What stands out on this target, a polyketide cyclase from Gordonia, is an arginine on a helix, with further arginines and a patch of small and greasy side chains close by. A binder here has to satisfy positive charge and cover oily surface at the same time.

Target sequence: MPEASASVVIKLPADTVWEYCLVPEHVAALTPGVVGIASVSEGPTRVGTTWKGQMRALGRTVEWVGEFTRVDPAQGTEFTSTESPFGFTISATFDDARDGVRLTYRVHNDGVGGGAIGRIADALAIRAFQRSLAASARRLPRLVDEWAARR
Starting minibinder sequence: SDDVGVYVSLPQDEVADYLQAIVDELLTDEQQENIEVGPDSKRKGKIDGVTFEFYLLDSPDGEVLVIELDYEADDDSNLAHLYLKRVYFRKQ

Predicted structure:
Amino acid sequence: MPEASASVVIKLPADTVWEYCLVPEHVAALTPGVVGIASVSEGPTRVGTTWKGQMRALGRTVEWVGEFTRVDPAQGTEFTSTESPFGFTISATFDDARDGVRLTYRVHNDGVGGGAIGRIADALAIRAFQRSLAASARRLPRLVDEWAARR
Amino acid sequence: SDDVGVYVSLPQDEVADYLQAIVDELLTDEQQENIEVGPDSKRKGKIDGVTFEFYLLDSPDGEVLVIELDYEADDDSNLAHLYLKRVYFRKQ
Repeated sequence: MPEASASVVIKLPADTVWEYCLVPEHVAALTPGVVGIASVSEGPTRVGTTWKGQMRALGRTVEWVGEFTRVDPAQGTEFTSTESPFGFTISATFDDARDGVRLTYRVHNDGVGGGAIGRIADALAIRAFQRSLAASARRLPRLVDEWAARR
Repeated sequence: SDDVGVYVSLPQDEVADYLQAIVDELLTDEQQENIEVGPDSKRKGKIDGVTFEFYLLDSPDGEVLVIELDYEADDDSNLAHLYLKRVYFRKQ
């Protein structure tokens, strides 16, 4: 399955960017089509922390549940769907950059269906998703800067 | 009128690119940053038709770009034969 990815440099300490990216509401606000994201778990984000959310998909609003399968403070995360109409895995990596941190998102999605028409729909969907992910990455530095300034 | 009436034959693995080119003619790059591609709808109003839907998630009117076509694959030649029937916008 094709993987979508986007990368951006944010001129802030990795710990600050990490803090921003682990707030469900911040993730929901960045992602087109997402209605909301909330943590079902209490306490700090750790392996097994579960988020639930709603998004526009398949011409309707669908619910999903997923969990963090890796949480390496200020270095990276992995989040895998556990209940969803189509499976997905999202990873984030935080690498040192000259003036801050390079944040890279990688997303793997299962397809929506089989057959020739389903494969065509999947190919069109991944193109759209890649554009959305890239656009979200471009907006992220400003959003993190604004949040950091007022906290 | 939304009618198109165009027949195209192309390699099966180029169909997504062909349909994407139609989308590129009708939607701006900015619009495409916030779309959802719906699964093909089963035969909307036609027994042999295929429909692709592109939901404009930022549109205040809930606009959807719709491409209606007939699709036939020829595995011997690896060609797909498309008959483009209608291309239009509707509200969700």

That arginine is the target's R131. In the starting design, D24 on the binder's first helix forms a salt bridge with it, and Q32 on the second helix hydrogen-bonds to it. Nearby, binder D17 pairs with target R127, and binder E33 with target R138. The oily part of the site, I117, I120, A121 and L124, lies under binder residues V15, L19, V37, V50, F52, F54 and Y71. At the far edge, target R56 and the loop residues L58 and G59 meet binder E36, Y55, L57 and Q92. Every structure and every binding effect described here is computed; they are plausible, but none has been measured.

The first candidate carries F52L/L57R, and the calculation strongly disfavors it. In the starting design, F52 on the third strand covers I120, A121 and L124 of the target, while L57 in the following loop rests on target R56. The model cannot place this candidate reliably, so its new contacts cannot be read. A likely contributor is R57, which would bring a second positive charge toward R56, but the two replacements are not separated. The starting design remains the current lead.

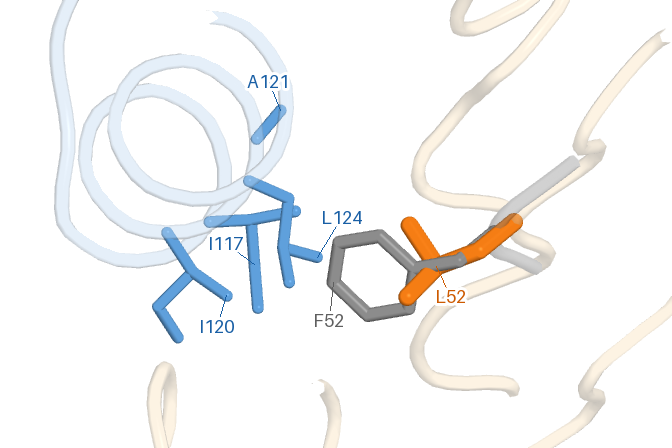
F52L, with the old side chain in gray, the new one in orange and target residues I117, I120, A121 and L124 in blue, the candidate being laid onto the earlier design's pose. In every panel, a dashed line is a polar contact in that particular model; the text follows the consensus of the predictions, so the two can differ.

Next comes D17P/Q92N, which is predicted to destabilize the complex severely. D17 sits on the first helix and pairs with target R127; Q92, at the chain's end, hydrogen-bonds to target R56. Again no trustworthy placement emerges. Proline fits poorly within a helix and has no charge to offer R127, so D17P is a plausible culprit, though the pair is tested only together. The lead is unchanged.

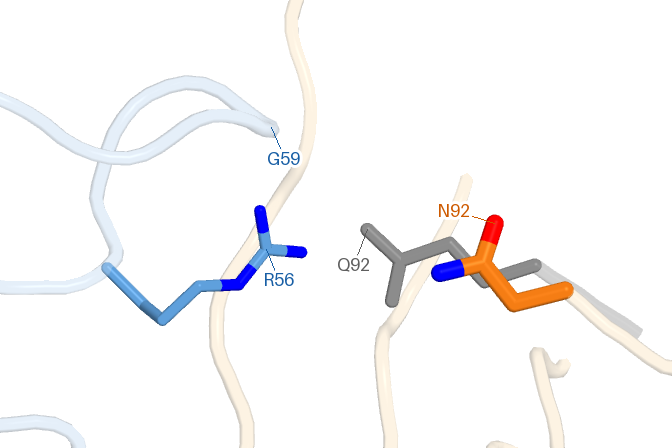
Q92N beside target residues R56 and G59, with the candidate laid onto the earlier design's pose.

The third candidate has a single replacement, V6K, on the first strand, and it is predicted to improve binding. Neither V6 nor K6 keeps a steady contact with the target. The one new interaction is elsewhere, where the backbone of binder A16 hydrogen-bonds to target R127. The contacts do not show how a lysine at position 6 would bring that about, so the gain remains unexplained. K6 is carried forward in the new lead.

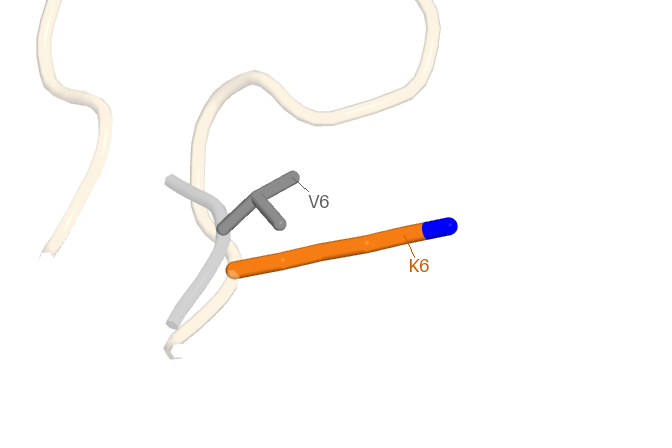
V6K on the binder's first strand, where no target residue is close enough to be drawn.

With F52P, made on the K6 design, predicted affinity falls. In the lead, F52 spreads over I117, I120, A121 and L124 of the target; P52 keeps only L124. The A16 backbone bond to R127 disappears, as do the contacts of binder Q20 with R127 and of E36's side chain with the body of R56, while Q92 regains its hydrogen bond to R56. The simplest inference is that proline is too small to cover what the phenylalanine ring covered. F52 stays.

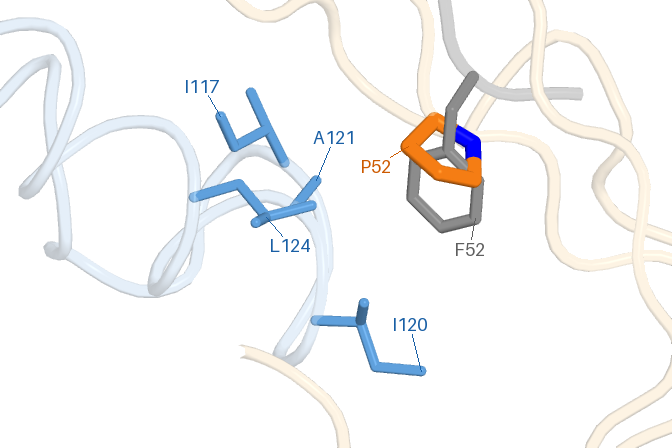
F52P facing target residues I117, I120, A121 and L124.

I35M/D58N follows, and the calculation favors it over the K6 lead. Position 35, on the second strand, lies against target A128 both before and after; position 58, in a loop, has no steady target contact either way. Methionine is longer and more flexible than isoleucine and may fit better against the small alanine, but the contact list does not prove it, and N58 could share the credit. Both M35 and N58 join K6 in the lead.

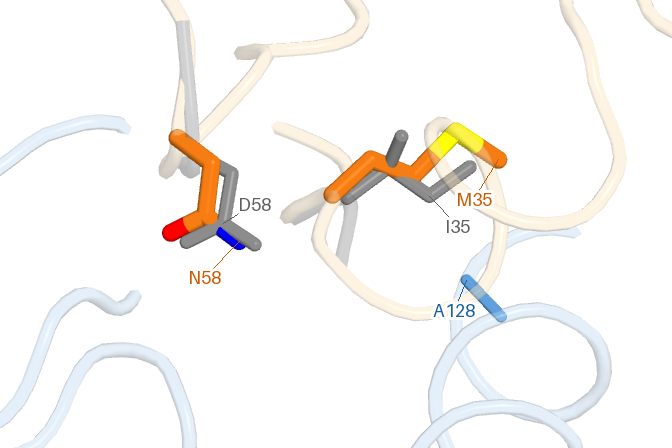
I35M and D58N, with target residue A128 drawn.

The candidate E36Q/V50I is predicted to bind about as well as the lead. E36, on the second strand, forms a salt bridge with target R56 and reaches the backbone of L58 and G59. Q36 gives up the charge pairing but still hydrogen-bonds to target backbone, now at R56 and L58. I50 rests on I117 just as V50 does. The retained backbone bonding may offset the lost charge. Neither replacement is adopted.

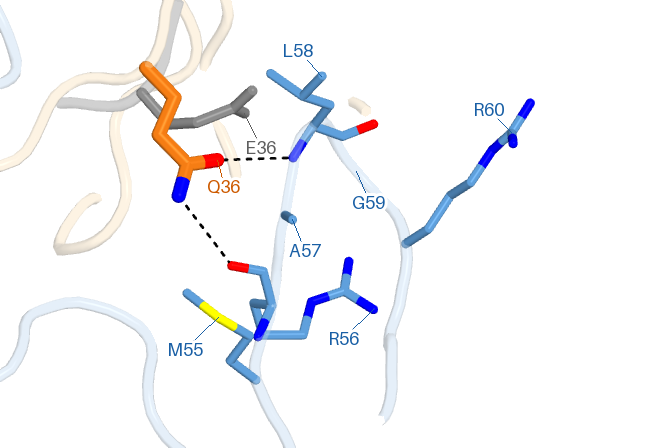
E36Q near target residues M55, R56, A57, L58, G59 and R60.

L19F/F52L moves an aromatic ring from the third strand to the first helix, and it is predicted to impair binding. F19 does reach further than L19, touching I120 as well as L124. L52, however, keeps only a marginal contact with L124, where F52 had covered four target residues. The ring gained on the helix apparently does not make up for the surface uncovered on the strand. The lead keeps L19 and F52.

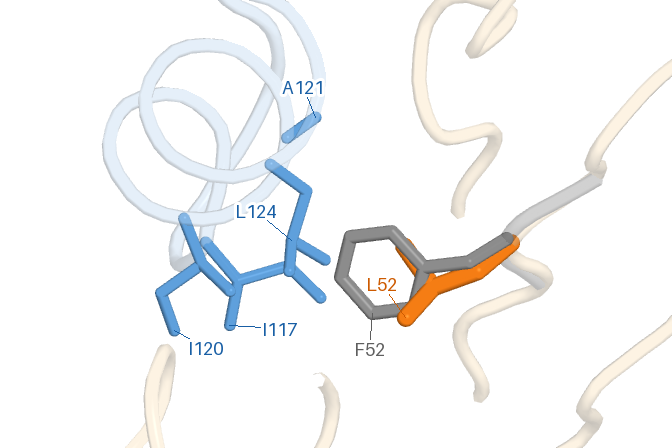
F52L with target residues I117, I120, A121 and L124.

Now E36Q is tried alone, and the calculation sees no real difference from the lead. The salt bridge with R56 is gone, and Q36 again hydrogen-bonds to the backbone of target R56 and L58. Around it, binder Y55 gains contact with L58, while L57 loses its contact with R56. An uncharged amide seems to serve about as well as a carboxylate here, presumably because both can bond to the backbone. The lead still has E36.

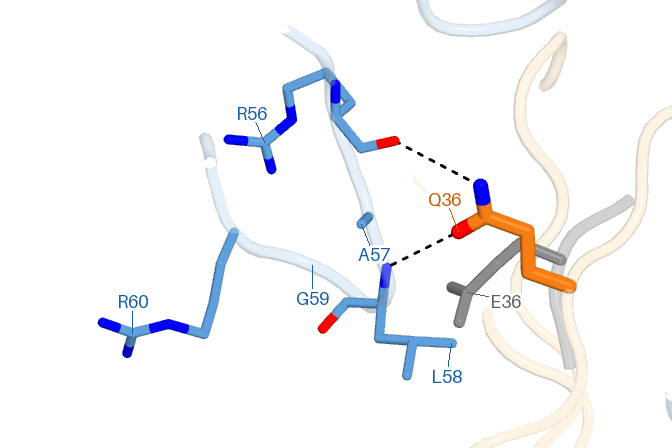
E36Q with target residues R56, A57, L58, G59 and R60.

D40Q/V50I also leaves predicted affinity about where it was. D40, near the end of the second strand, touches target I117; Q40 touches I117 and A121. I50 holds the same I117 contact as V50. Meanwhile E36 loses its bonds to the backbone of L58 and G59. These gains and losses may roughly cancel, and the lead does not change.

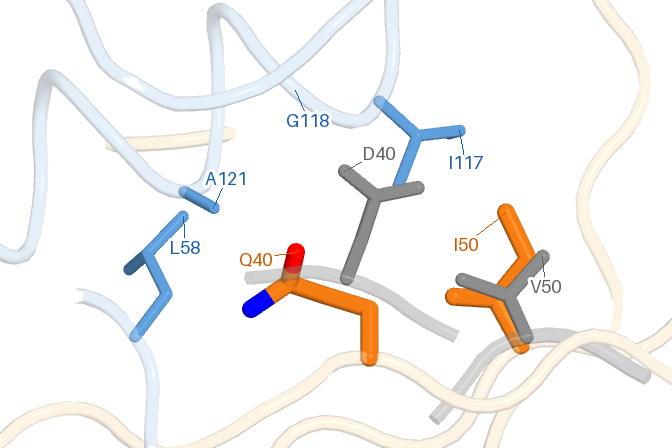
D40Q and V50I beside target residues L58, I117, G118 and A121.

A16D/Q20N places two polar replacements on the first helix, and it is predicted to destabilize the complex severely. A16 sits lightly among I120, A123, L124 and R127; D16 touches only A123. N20 does hydrogen-bond to R127, and D24 now forms a salt bridge with that arginine, but D17 loses its own. More polar contact with R127 is therefore no rescue. A charged side chain set against A123, in an oily stretch, is a plausible cause, although Q20N is not tested separately. A16 and Q20 remain.

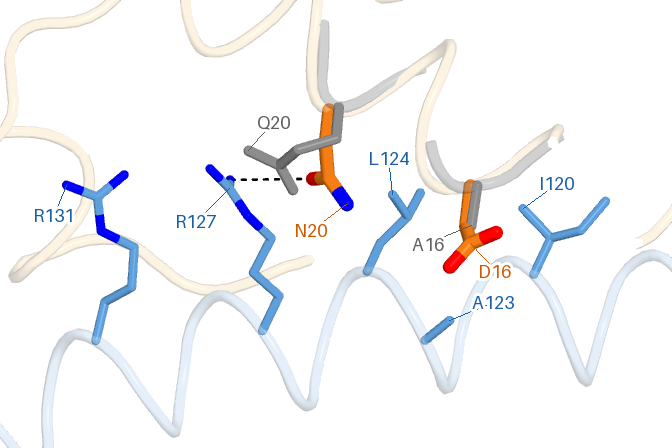
A16D and Q20N near target residues I120, A123, L124, R127 and R131.

In Q32R/E33L, both replacements fall on the second helix, and predicted affinity falls. Q32 lies against target R131, and R32 brings a like charge to the same place. E33 pairs with R138; L33 keeps the contacts with R131 and A135 and the backbone bond to S132, but not the salt bridge. D24 also loses its salt bridge with R131. Both changes make the binder less negative beside an arginine-rich surface, which probably hurts, but their shares cannot be told apart. The lead stands.

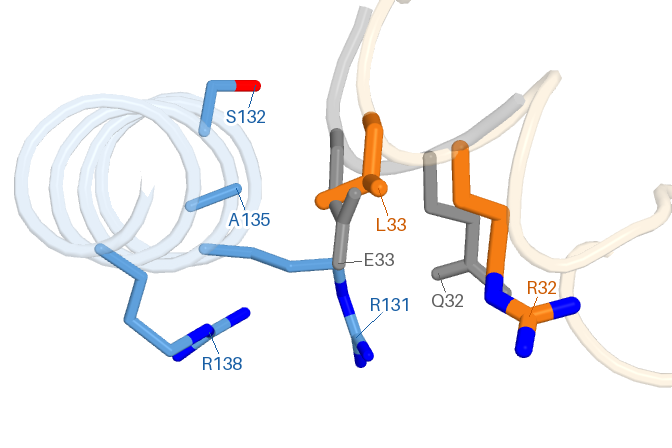
E33L and Q32R with target residues R131, S132, A135 and R138.

The candidate L57V/Q92R is disfavored by the calculation. L57 rests on target P32 and R56, whereas the shorter V57 has no steady contact. R92 places a positive charge close to R56, where Q92 had been neutral. E36 loses its bonds to the backbone of L58 and G59 too. Lost coverage and charge repulsion are both reasonable explanations, and nothing here separates them. L57 and Q92 are kept.

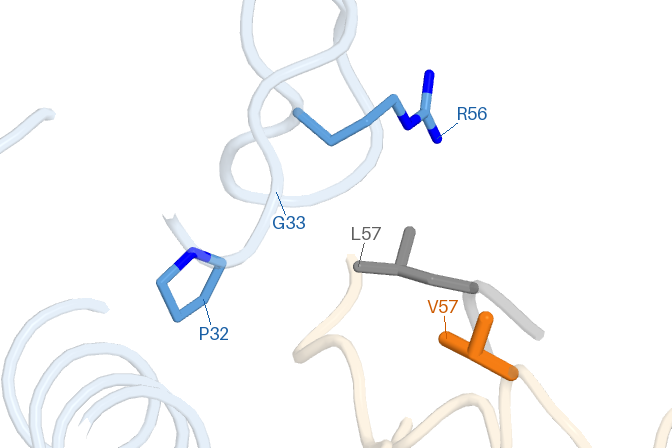
L57V near target residues P32, G33 and R56.

M35S/F52L shortens two oily side chains at once, and the predicted loss is large. S35 hardly meets A128, which M35 covers, and L52 touches only A121 of the four residues under F52. The salt bridge between E36 and R56 is lost as well. Less oily surface is covered at both positions, which is the likeliest reason, though the pair does not show which loss matters more. The lead retains M35 and F52.

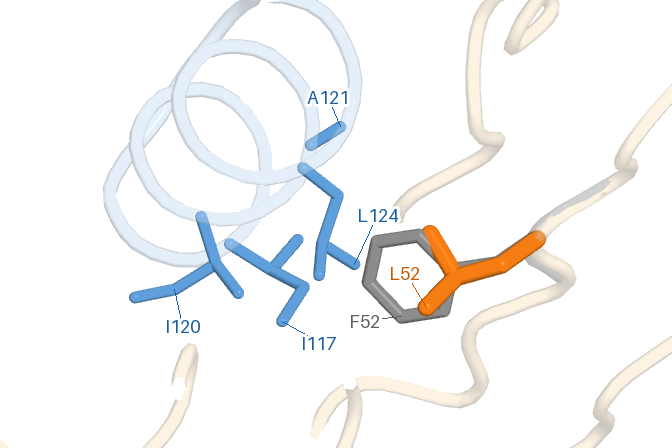
F52L with target residues I117, I120, A121 and L124.

P39V, on the second strand, is predicted to change binding very little. P39 leans on target L58, while V39 turns to A121 instead. Y55 picks up the L58 contact, but E36 loses its salt bridge with R56 and its bond to the backbone of G59. The new oily contact may be paid for by those losses at R56 and G59. P39 stays in the lead for now.

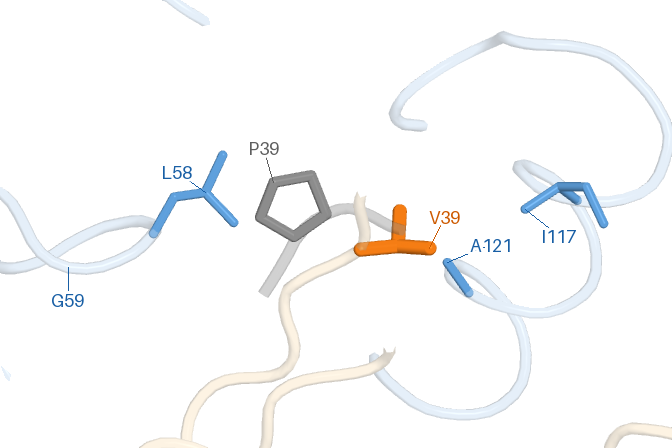
P39V with target residues L58, G59, I117 and A121.

R43V changes a second-strand residue with no steady target contact, and the calculation strongly disfavors it. V43 makes no contact either, yet the whole binder shifts on the target. The backbone bond from E33 to S132 is lost, along with the salt bridge from E36 to R56. The contacts show the consequence rather than the cause, so why R43 matters is left open. It is retained.

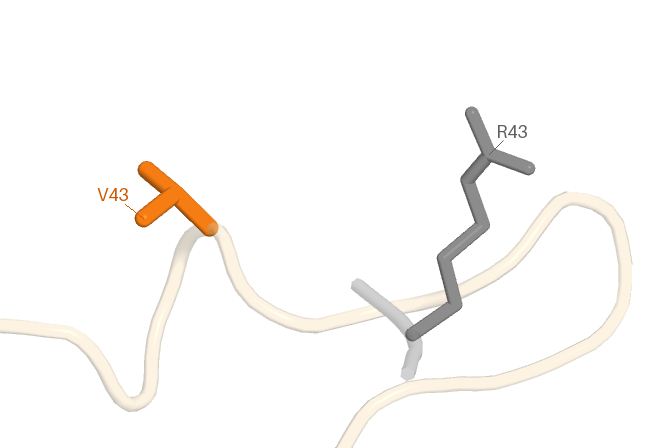
R43V, with the old binder laid onto the new pose and no target residue close enough to be drawn.

E36Q/P39V joins two replacements already seen singly, and together they are predicted to stabilize the complex relative to the lead. Q36 hydrogen-bonds to the backbone of R56 and L58, V39 rests on A121, and Y55 covers L58. Contacts from D40 and F52 to I117 are lost, as is L57's contact with R56. One inference is that V39 costs less when position 36 no longer depends on a salt bridge with R56. The credit belongs to the pair, since neither replacement alone moves the prediction appreciably. Q36 and V39 enter the lead beside K6, M35 and N58.

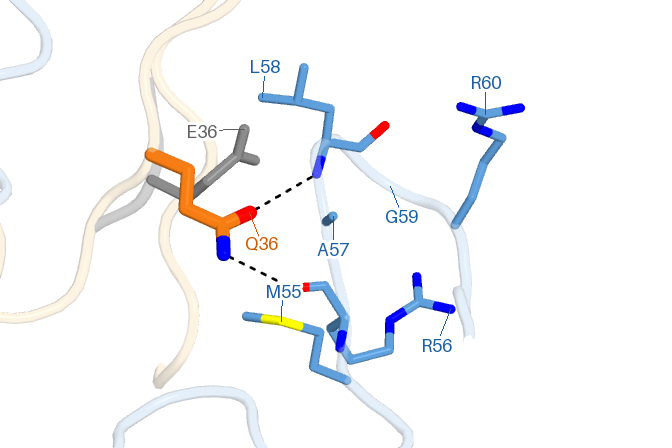
E36Q with target residues M55, R56, A57, L58, G59 and R60.

V37I is predicted to be neutral against this new lead. On the second strand, V37 lies against target L124 and A125, and I37 touches the same two residues. The extra carbon brings no new contact, which fits the flat result. V37 stays.

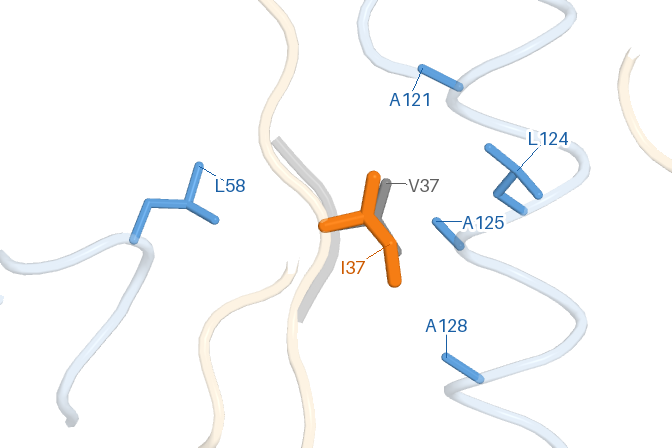
V37I with target residues L58, A121, L124, A125 and A128.

The overall best is therefore the design carrying V6K/I35M/E36Q/P39V/D58N, with a large predicted improvement over the starting design.

Best design sequence: SDDVGKYVSLPQDEVADYLQAIVDELLTDEQQENMQVGVDSKRKGKIDGVTFEFYLLNSPDGEVLVIELDYEADDDSNLAHLYLKRVYFRKQ

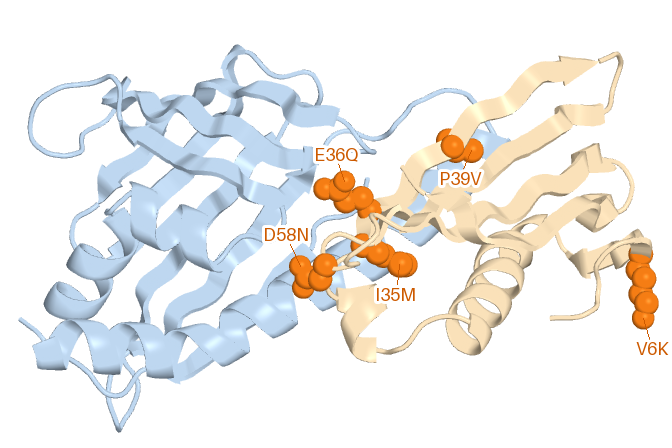
The whole complex, target in pale blue and binder in pale orange, with the side chains that differ from the starting design as orange spheres.

What the predictions favor is a binder with an oily center and an acidic rim. At the center, position 52 wants phenylalanine: proline alone is worse, and leucine is worse in every pairing tried. V15, L19, V37, V50, F54 and Y71 complete the cover over I117, I120 and L124. Position 35 favors an oily side chain against A128, with methionine in the best design, while positions 37 and 50 appear to tolerate either valine or isoleucine.

Facing the arginines, D17 pairs with R127, D24 and D29 with R131, and E33 with R138. Keeping these acids is the safer course, though the losses at 17 and 33 came in paired replacements. Near R56, the binder needs a side chain at 36 that can bond to the backbone, and glutamine suffices, most usefully with valine at 39. L57 and Q92 are worth keeping there.

The things to avoid are added positive charge beside R56 or R131, an acid at position 16, and proline within the first helix; each of these appeared only alongside another replacement, so each is a caution rather than a proven rule. Finally, positions without target contact still count: K6 is favored and the loss of R43 is strongly disfavored, for reasons the contacts do not reveal.